# Supplementary Note: Sequence variants of a nanobody against an RNA-binding S4 domain-containing protein

The target is an RNA-binding S4 domain-containing protein from the Terrabacteria group.

Target sequence: MKTIPITTEFIKLQDLMKLANVVETGGEAKERIQGGEVLVNGEVCTMRGKKIRPGDDVCFAGKHYTVKYAD

Starting nanobody sequence: EVQLVESGGGLVRAGGSLRLSCAASLRSPNLRIVAMGWFRQDPGKEREFVAAISWSSGKTSYPDSVKGRFTISKDNARNAVYLQMNNLKPEDTAVYYCAVYAEDRRLLEIDRYWGQGTQVTVSS

This is the structural model for those sequences.
Amino acid sequence: MKTIPITTEFIKLQDLMKLANVVETGGEAKERIQGGEVLVNGEVCTMRGKKIRPGDDVCFAGKHYTVKYAD
Amino acid sequence: EVQLVESGGGLVRAGGSLRLSCAASLRSPNLRIVAMGWFRQDPGKEREFVAAISWSSGKTSYPDSVKGRFTISKDNARNAVYLQMNNLKPEDTAVYYCAVYAEDRRLLEIDRYWGQGTQVTVSS
């Protein structure tokens, strides 16, 4: 489990993947998400703009990610 | 450690329907199904996501290209997933692959496992 701090109410799934350094570009994020490689809360998610908040679990490349509010 | 058996493919005229079935066998007690889904592939192209269903919640996901025409369903007792394909179009012609998203509890990792594929051909 890797916890990523955010300063907003939520982060979009595509942006979380970039922030976590699991993809290099938005185009790569699009390919992985639309290709069914990402699960949000145990559900396959193909929406790049899916809003991710503290308490959500994101799974990609076999690893789990979550977010927390910074400060 | 994971075997997937697809069935139900075939030749159908445009506007017709097919129902695909897939059963998964997990040989390791450390693996559990998190989701199952369907993908398809034309020769020379990447596999395209078609449908997925969460194993616990039953929530489904579809791309716009099939939404409203395809319905995924599951049978948890049989480790099986089904794809009802209605209003089929020639563009739906492809090899359809069953997929399992399985978690290894020792590694806390989720991987995708693939079946051998079943051909669906939609004629005009």

All structures and binding effects described here were computed by models; none was measured in an experiment.

## CDR2 and CDR3 around G35, E43 and H64

The first variant carried S57A/R112D and was compared with the starting design, which served as the initial reference. Its predicted effect was strongly negative, and the reference was kept. S57, in CDR2, had hydrogen-bonded to the target's E43, while the side chain of R112, in CDR3, had hydrogen-bonded to the backbone of the target's G35. With both mutations, the model no longer settled on a reliable placement. Aspartate may have been unfavourable at 112 because it put a negative charge near the target's acidic E37, but the two mutations were not separated.

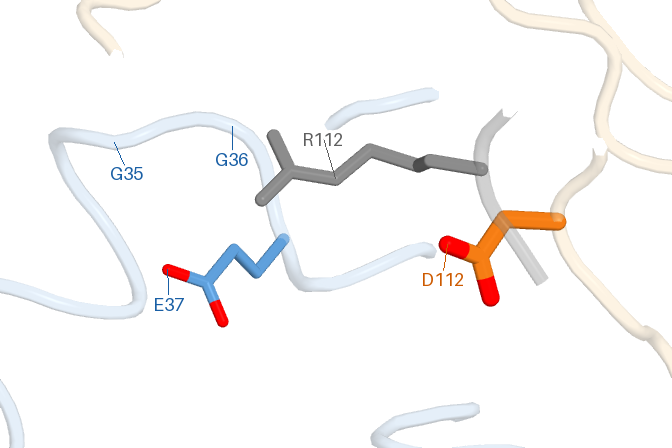
Close-up of R112D near the target's G35, G36 and E37, with the old side chain in gray, the new one in orange and target residues in blue. The close-ups each come from a single predicted structure, whose polar contacts are dashed; the description keeps to bonds found in a majority of the models.

The R32V/L108N variant was predicted to strengthen binding, and both mutations were carried into the reference. Position 32, in CDR1, had no steady contact with the target before or after. In CDR3, L108 had only grazed the target's G62 and H64, whereas the backbone of N108 hydrogen-bonded to H64. The neighbouring I110 also came to pack against H64, although R112 lost its hydrogen bond to G35. The added contacts at H64 plausibly outweighed that loss. The bond at 108 came from the backbone, so it says little about the asparagine side chain itself.

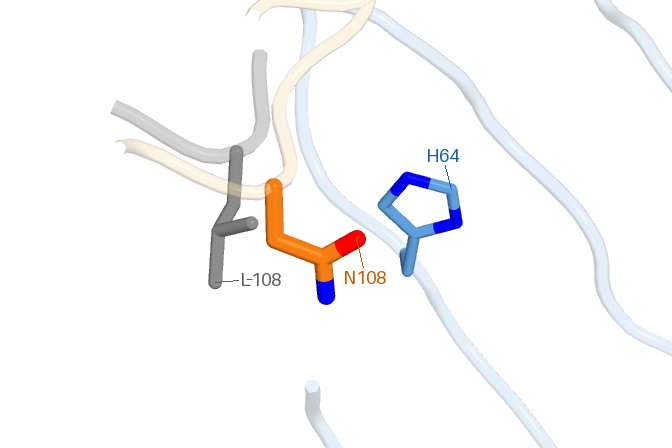
Close-up of L108N beside the target's H64.

E103G, a single mutation in CDR3, was expected to reduce affinity greatly, so the reference stood. E103 had made only slight contact with the target's H64, and the glycine variant had no dependable placement from which new contacts could be read. Glycine removes both the charge and the bulk of glutamate, but so light a contact does not explain so large a predicted loss.

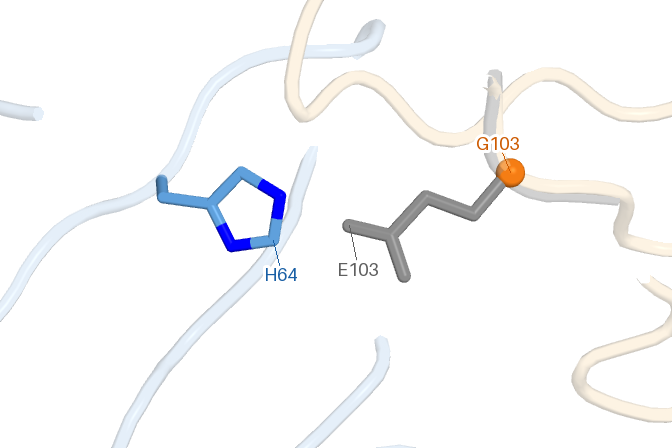
Close-up of E103G beside the target's H64.

With S57R/D111Y, predicted binding was improved, and both mutations joined the reference. In CDR2, the hydrogen bond from S57 to the target's E43 gave way to packing and a salt bridge from R57. K59 lost its own salt bridge to E43 in the process. In CDR3, D111 had merely skimmed the target's G62, while Y111 packed against it, and E109 now packed on the target's K63. Arginine's positive charge is a natural partner for acidic E43, which may have contributed, but the gain belongs to the pair.

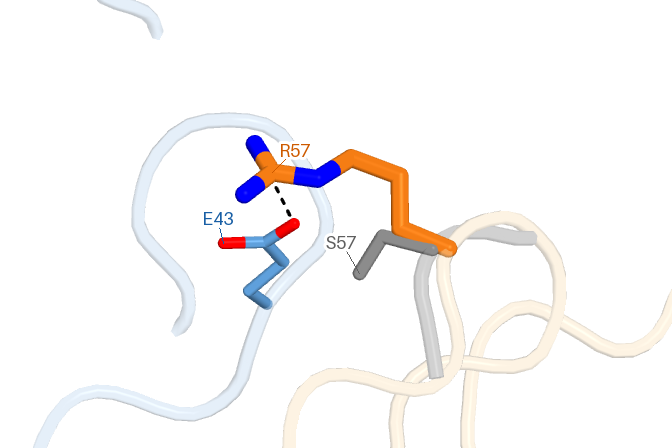
Close-up of S57R beside the target's E43.

## CDR3 across L39, V44 and the C59–H64 strands

Y101R/Y111D altered two CDR3 tyrosines, the second mutation restoring the starting residue. It was predicted to weaken binding severely and was not adopted. The side chain of Y101 had hydrogen-bonded to the backbone of the target's G36 and packed on the target's L39 and V44; Y111 had packed on G62. No trustworthy placement remained for the variant. Arginine may be poorly suited to the nonpolar surface of L39 and V44, though this pair alone could not show which mutation mattered.

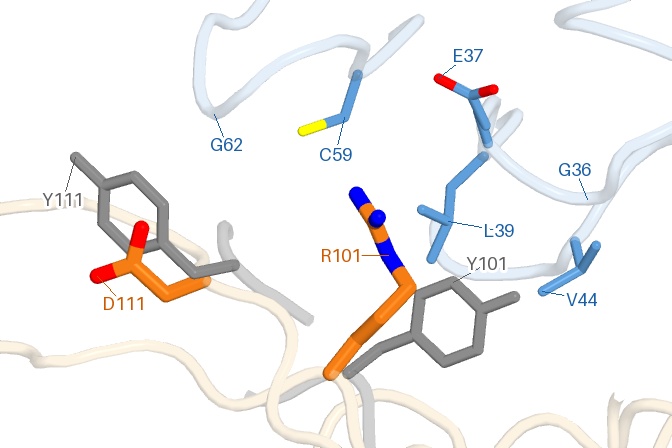
Close-up of Y101R and Y111D, laid onto the earlier design's pose, near the target's G36, E37, L39, V44, C59 and G62.

For E109Y, predicted binding was essentially unchanged, and the reference remained as it was. E109, in CDR3, had packed on the target's G62 and K63 and formed a salt bridge with K63. Y109 kept the packing but exchanged the salt bridge for a side-chain hydrogen bond to the backbone of the target's A61. Nearby, N108 replaced its backbone hydrogen bond to H64 with a side-chain hydrogen bond and packing. The new polar contacts may have offset the lost charge pairing.

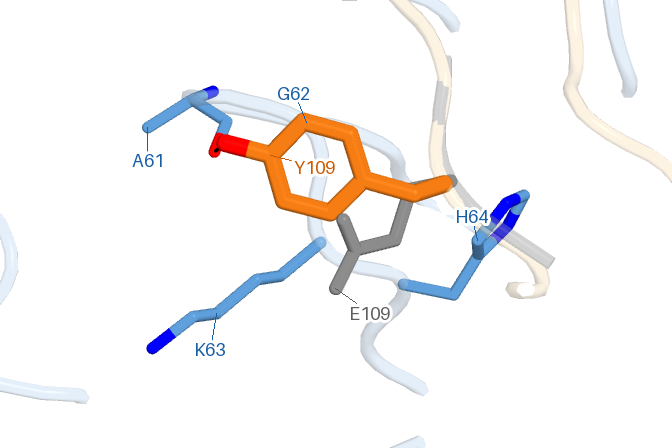
Close-up of E109Y near the target's A61, G62, K63 and H64.

Y101R was also modelled alone, and it too was expected to reduce affinity greatly; the reference kept its tyrosine. The contacts at stake were the hydrogen bond to the backbone of the target's G36 and the packing on L39 and V44. Once more, the model gave no reliable placement. This variant isolates the mutation: exchanging the aromatic side chain for a charged one was enough to produce a large predicted loss without any change at 111.

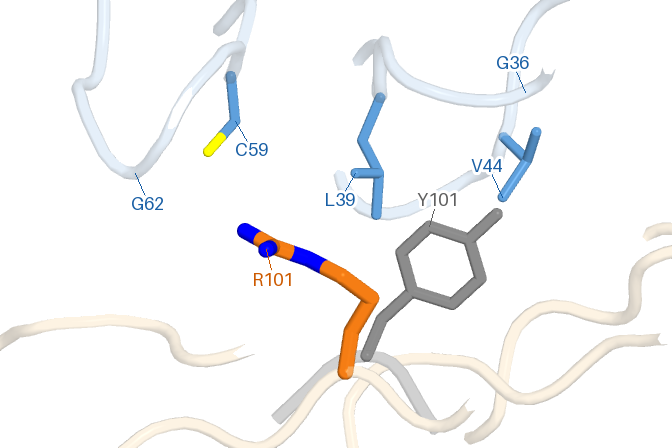
Close-up of Y101R, laid onto the earlier design's pose, near the target's G36, L39, V44, C59 and G62.

I110T had a roughly neutral predicted effect and was not carried forward. I110, in CDR3, had packed on the target's C59 and H64, with a backbone-to-backbone hydrogen bond to G62. T110 retained that bond and the packing on C59, and it exchanged packing on H64 for a hydrogen bond to the same residue. Elsewhere, the binder's S61 lost a hydrogen bond to the backbone of V44, and N108 lost its backbone bond to H64. Threonine's polarity may have let it compensate at H64 for some of the lost contact.

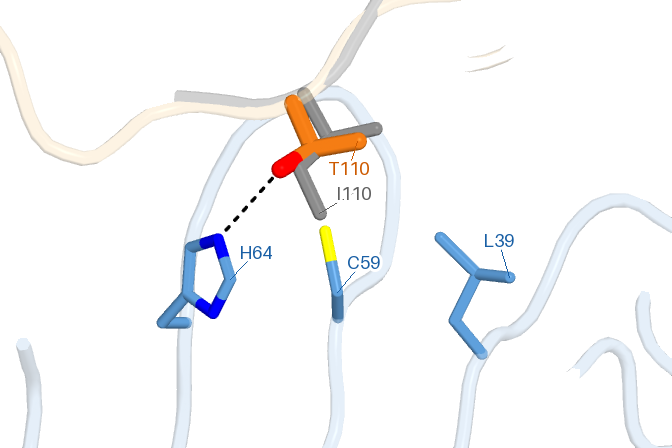
Close-up of I110T near the target's L39, C59 and H64.

## CDR contacts with G35, E43, V44 and G62

The A35Y/R112Y variant was predicted to bind far more weakly than the reference, which therefore did not change. A35, in CDR1, had lightly touched the target's V44, and R112 had made similarly slight contact with G35, G36 and E37. The variant yielded no dependable placement. Tyrosine is much larger than alanine and may have been too bulky beside V44, but the effect of either mutation alone is unknown.

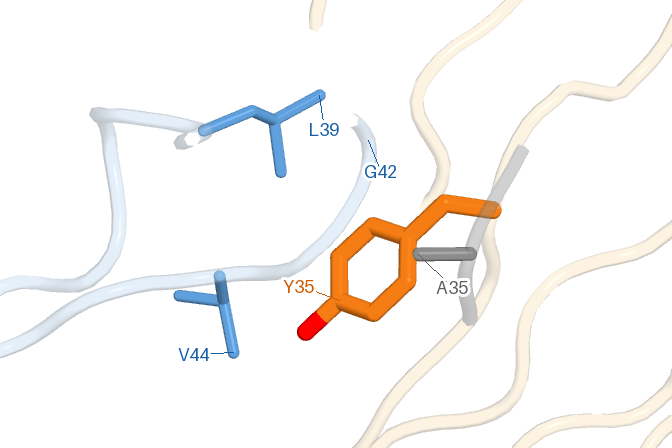
Close-up of A35Y near the target's L39, G42 and V44.

R57K/N108F left predicted binding about level with the reference, and neither mutation was retained. R57 had packed on and formed a salt bridge with the target's E43; K57 kept only a slight contact. At 108, phenylalanine lost the backbone hydrogen bond to H64 and just grazed G62 and H64. E103, however, gained a hydrogen bond to H64. That new bond may have compensated in part for the losses, although the contacts do not fully account for the even result.

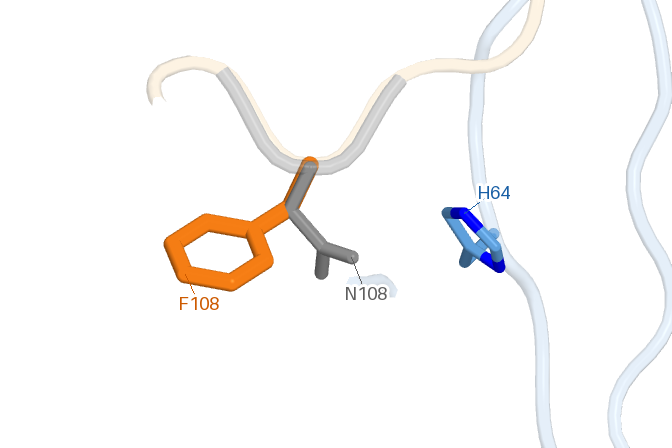
Close-up of N108F beside the target's H64.

Replacing the CDR3 tyrosine in Y111N produced no clear change in predicted binding, so Y111 stayed in the reference. Y111 had packed on the target's G62, whereas the smaller N111 touched it only lightly. E109 also stopped packing on K63. The result suggests that the broad aromatic surface at 111 added little by itself to predicted binding in this setting.

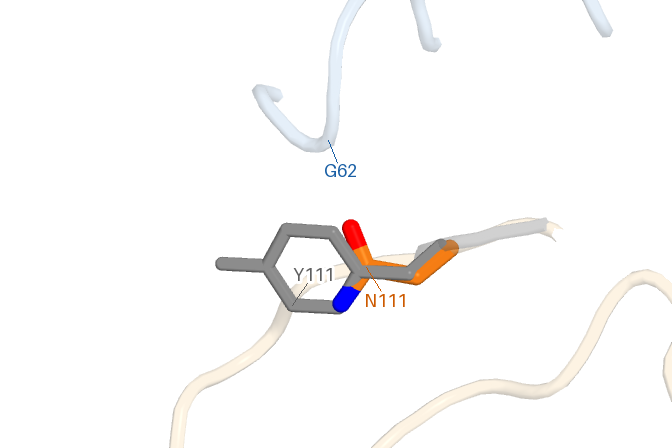
Close-up of Y111N beside the target's G62.

R112P was predicted to strengthen binding, and proline was carried into the reference. R112 had made only slight contact with the target's G35, G36 and E37, and P112 made no steady contact at all. The visible changes lay in the framework: F39 now packed on G35 and G36, while F49 gave up its packing on G35, G36 and V44. E46 also came near the target's E31, a pairing of like charges. The aromatic contact from F39 may have helped, but with gains and losses so mixed, the contacts do not settle the cause.

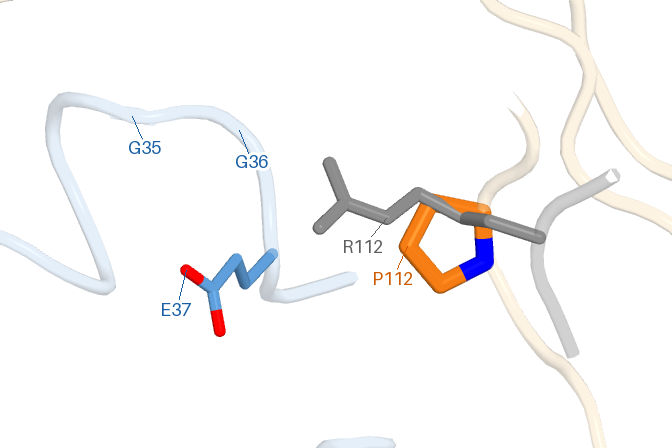
Close-up of R112P near the target's G35, G36 and E37.

## CDR2 and CDR3 around V44, E43 and the H64 strand

Y101W/N108S had a strongly negative predicted effect, and the reference was unchanged. W101 still packed on the target's L39 and V44, but it lost the hydrogen bond to the backbone of G36 and the packing on G36. S108 preserved the backbone hydrogen bond to H64. The binder's R47 lost its hydrogen bond to the backbone of G35, and E109 lost its salt bridge with K63. Aromaticity at 101 was evidently not sufficient in this pair; the missing polar contact with G36 may be part of the reason.

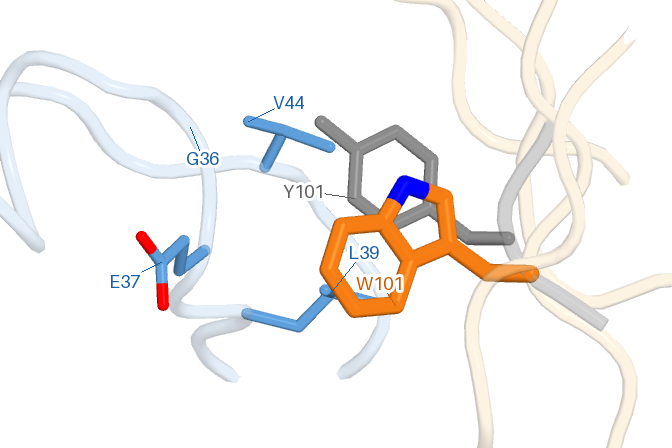
Close-up of Y101W near the target's G36, E37, L39 and V44.

A52P, in CDR2, was expected to reduce affinity greatly and was not adopted. A52 had packed on the target's V44. The proline variant had no reliable placement, leaving its own contacts unknown. Both residues are small and nonpolar, so the lost alanine contact does not in itself explain the size of the effect.

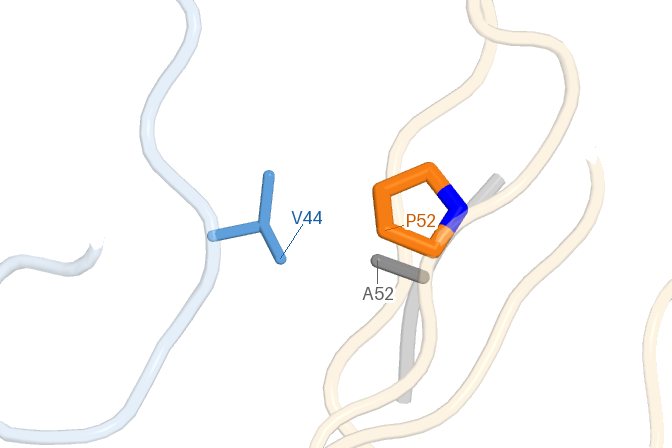
Close-up of A52P beside the target's V44.

With I110Y, predicted binding was sharply reduced, and isoleucine remained in the reference. Y110 kept the packing on the target's C59 and H64 and the backbone-to-backbone hydrogen bond to G62, and it even added packing on L39. Y111, however, lost its packing on A61. More contact at 110 thus did not bring better predicted binding; the extra bulk of tyrosine may have been costly in this part of the interface.

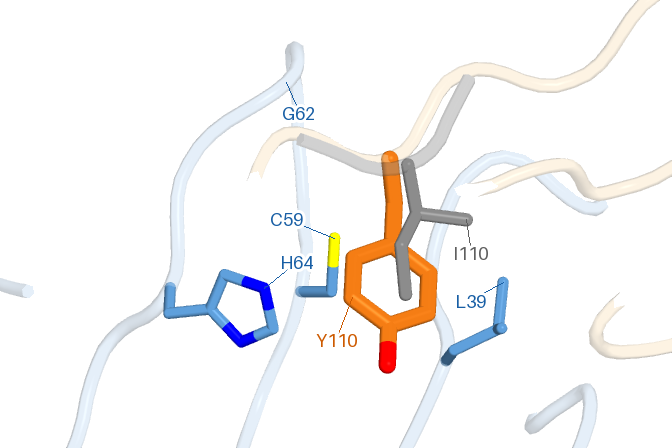
Close-up of I110Y near the target's L39, C59, G62 and H64.

R57F/K59H changed both CDR2 residues facing the target's E43 and was predicted to weaken binding severely, so neither mutation was kept. R57 and K59 had each formed a salt bridge with E43, and K59 had also packed on it. The variant had no trustworthy placement. Phenylalanine carries no charge and histidine is often neutral, so weaker charge pairing with E43 is a likely contributor, though the two positions were not tested apart.

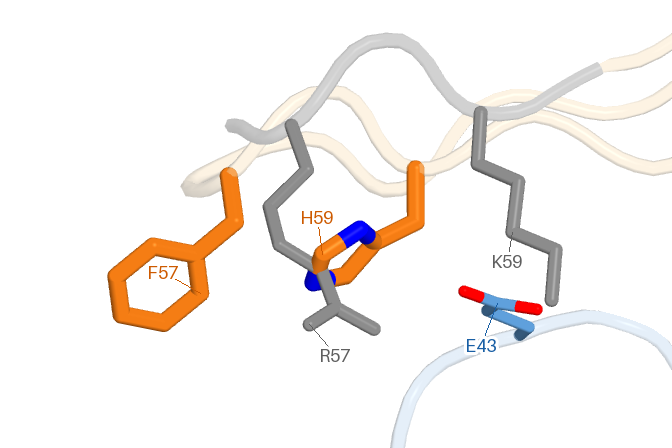
Close-up of K59H and R57F beside the target's E43.

K59S/E109I was likewise predicted to lower affinity by a large margin, and the reference was retained. S59 replaced the packing and salt bridge of K59 with a hydrogen bond to the target's E43. I109 still packed on G62 but lost the salt bridge of E109 to K63, and I110 no longer packed on H64. Losing two charge pairings together may have been harmful, but the variant does not divide the effect between them.

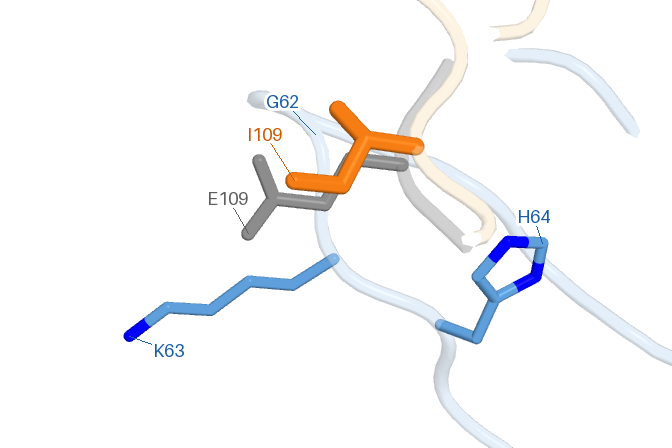
Close-up of E109I near the target's G62, K63 and H64.

## The final complex

The best design by prediction was the reference carrying R32V/S57R/L108N/D111Y/R112P. Its predicted binding was greatly improved over the starting design, with moderate confidence in the modelled interface.

Final nanobody sequence: EVQLVESGGGLVRAGGSLRLSCAASLRSPNLVIVAMGWFRQDPGKEREFVAAISWSRGKTSYPDSVKGRFTISKDNARNAVYLQMNNLKPEDTAVYYCAVYAEDRRLNEIYPYWGQGTQVTVSS

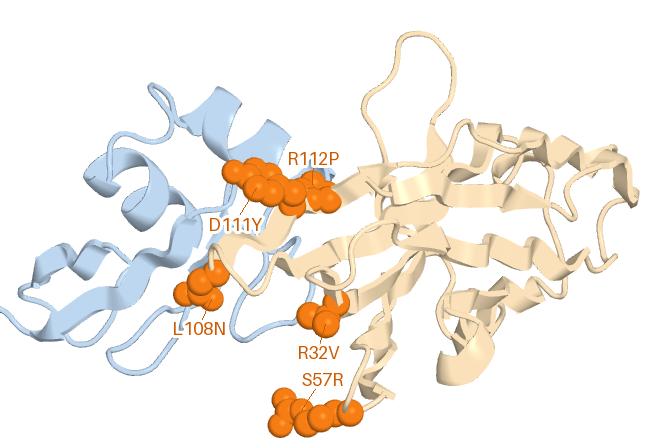
The whole final complex, with the target in pale blue, the binder in pale orange and the side chains that differ from the start as orange spheres.

## What this target wants from a binder

The predictions favor tyrosine at binder position 101, where it joins packing on the target's L39 and V44 to a hydrogen bond with the backbone of G36. Arginine was strongly unfavourable there on its own, and tryptophan fared badly alongside N108S.

Opposite the target's E43, they favor positive charge at 57 and 59. Lysine was tolerated at 57 in a pair, whereas the paired changes that removed K59 were poor.

Facing C59 and H64, position 110 suits a modest side chain: isoleucine and threonine were comparable, but tyrosine was not. At 108, a backbone bond to H64 accompanied a predicted gain, yet it was not indispensable. E109 can pair with K63, although tyrosine served about as well; isoleucine was tested only together with the loss of K59.

Y111 covers G62, but asparagine was nearly equivalent. Proline is favored at 112, for reasons the contacts leave open, while aspartate and tyrosine there appeared only in poor pairs. Near V44, the predictions favor keeping A52 and advise caution about bulk at 35. They also favor keeping E103, despite its slight contact.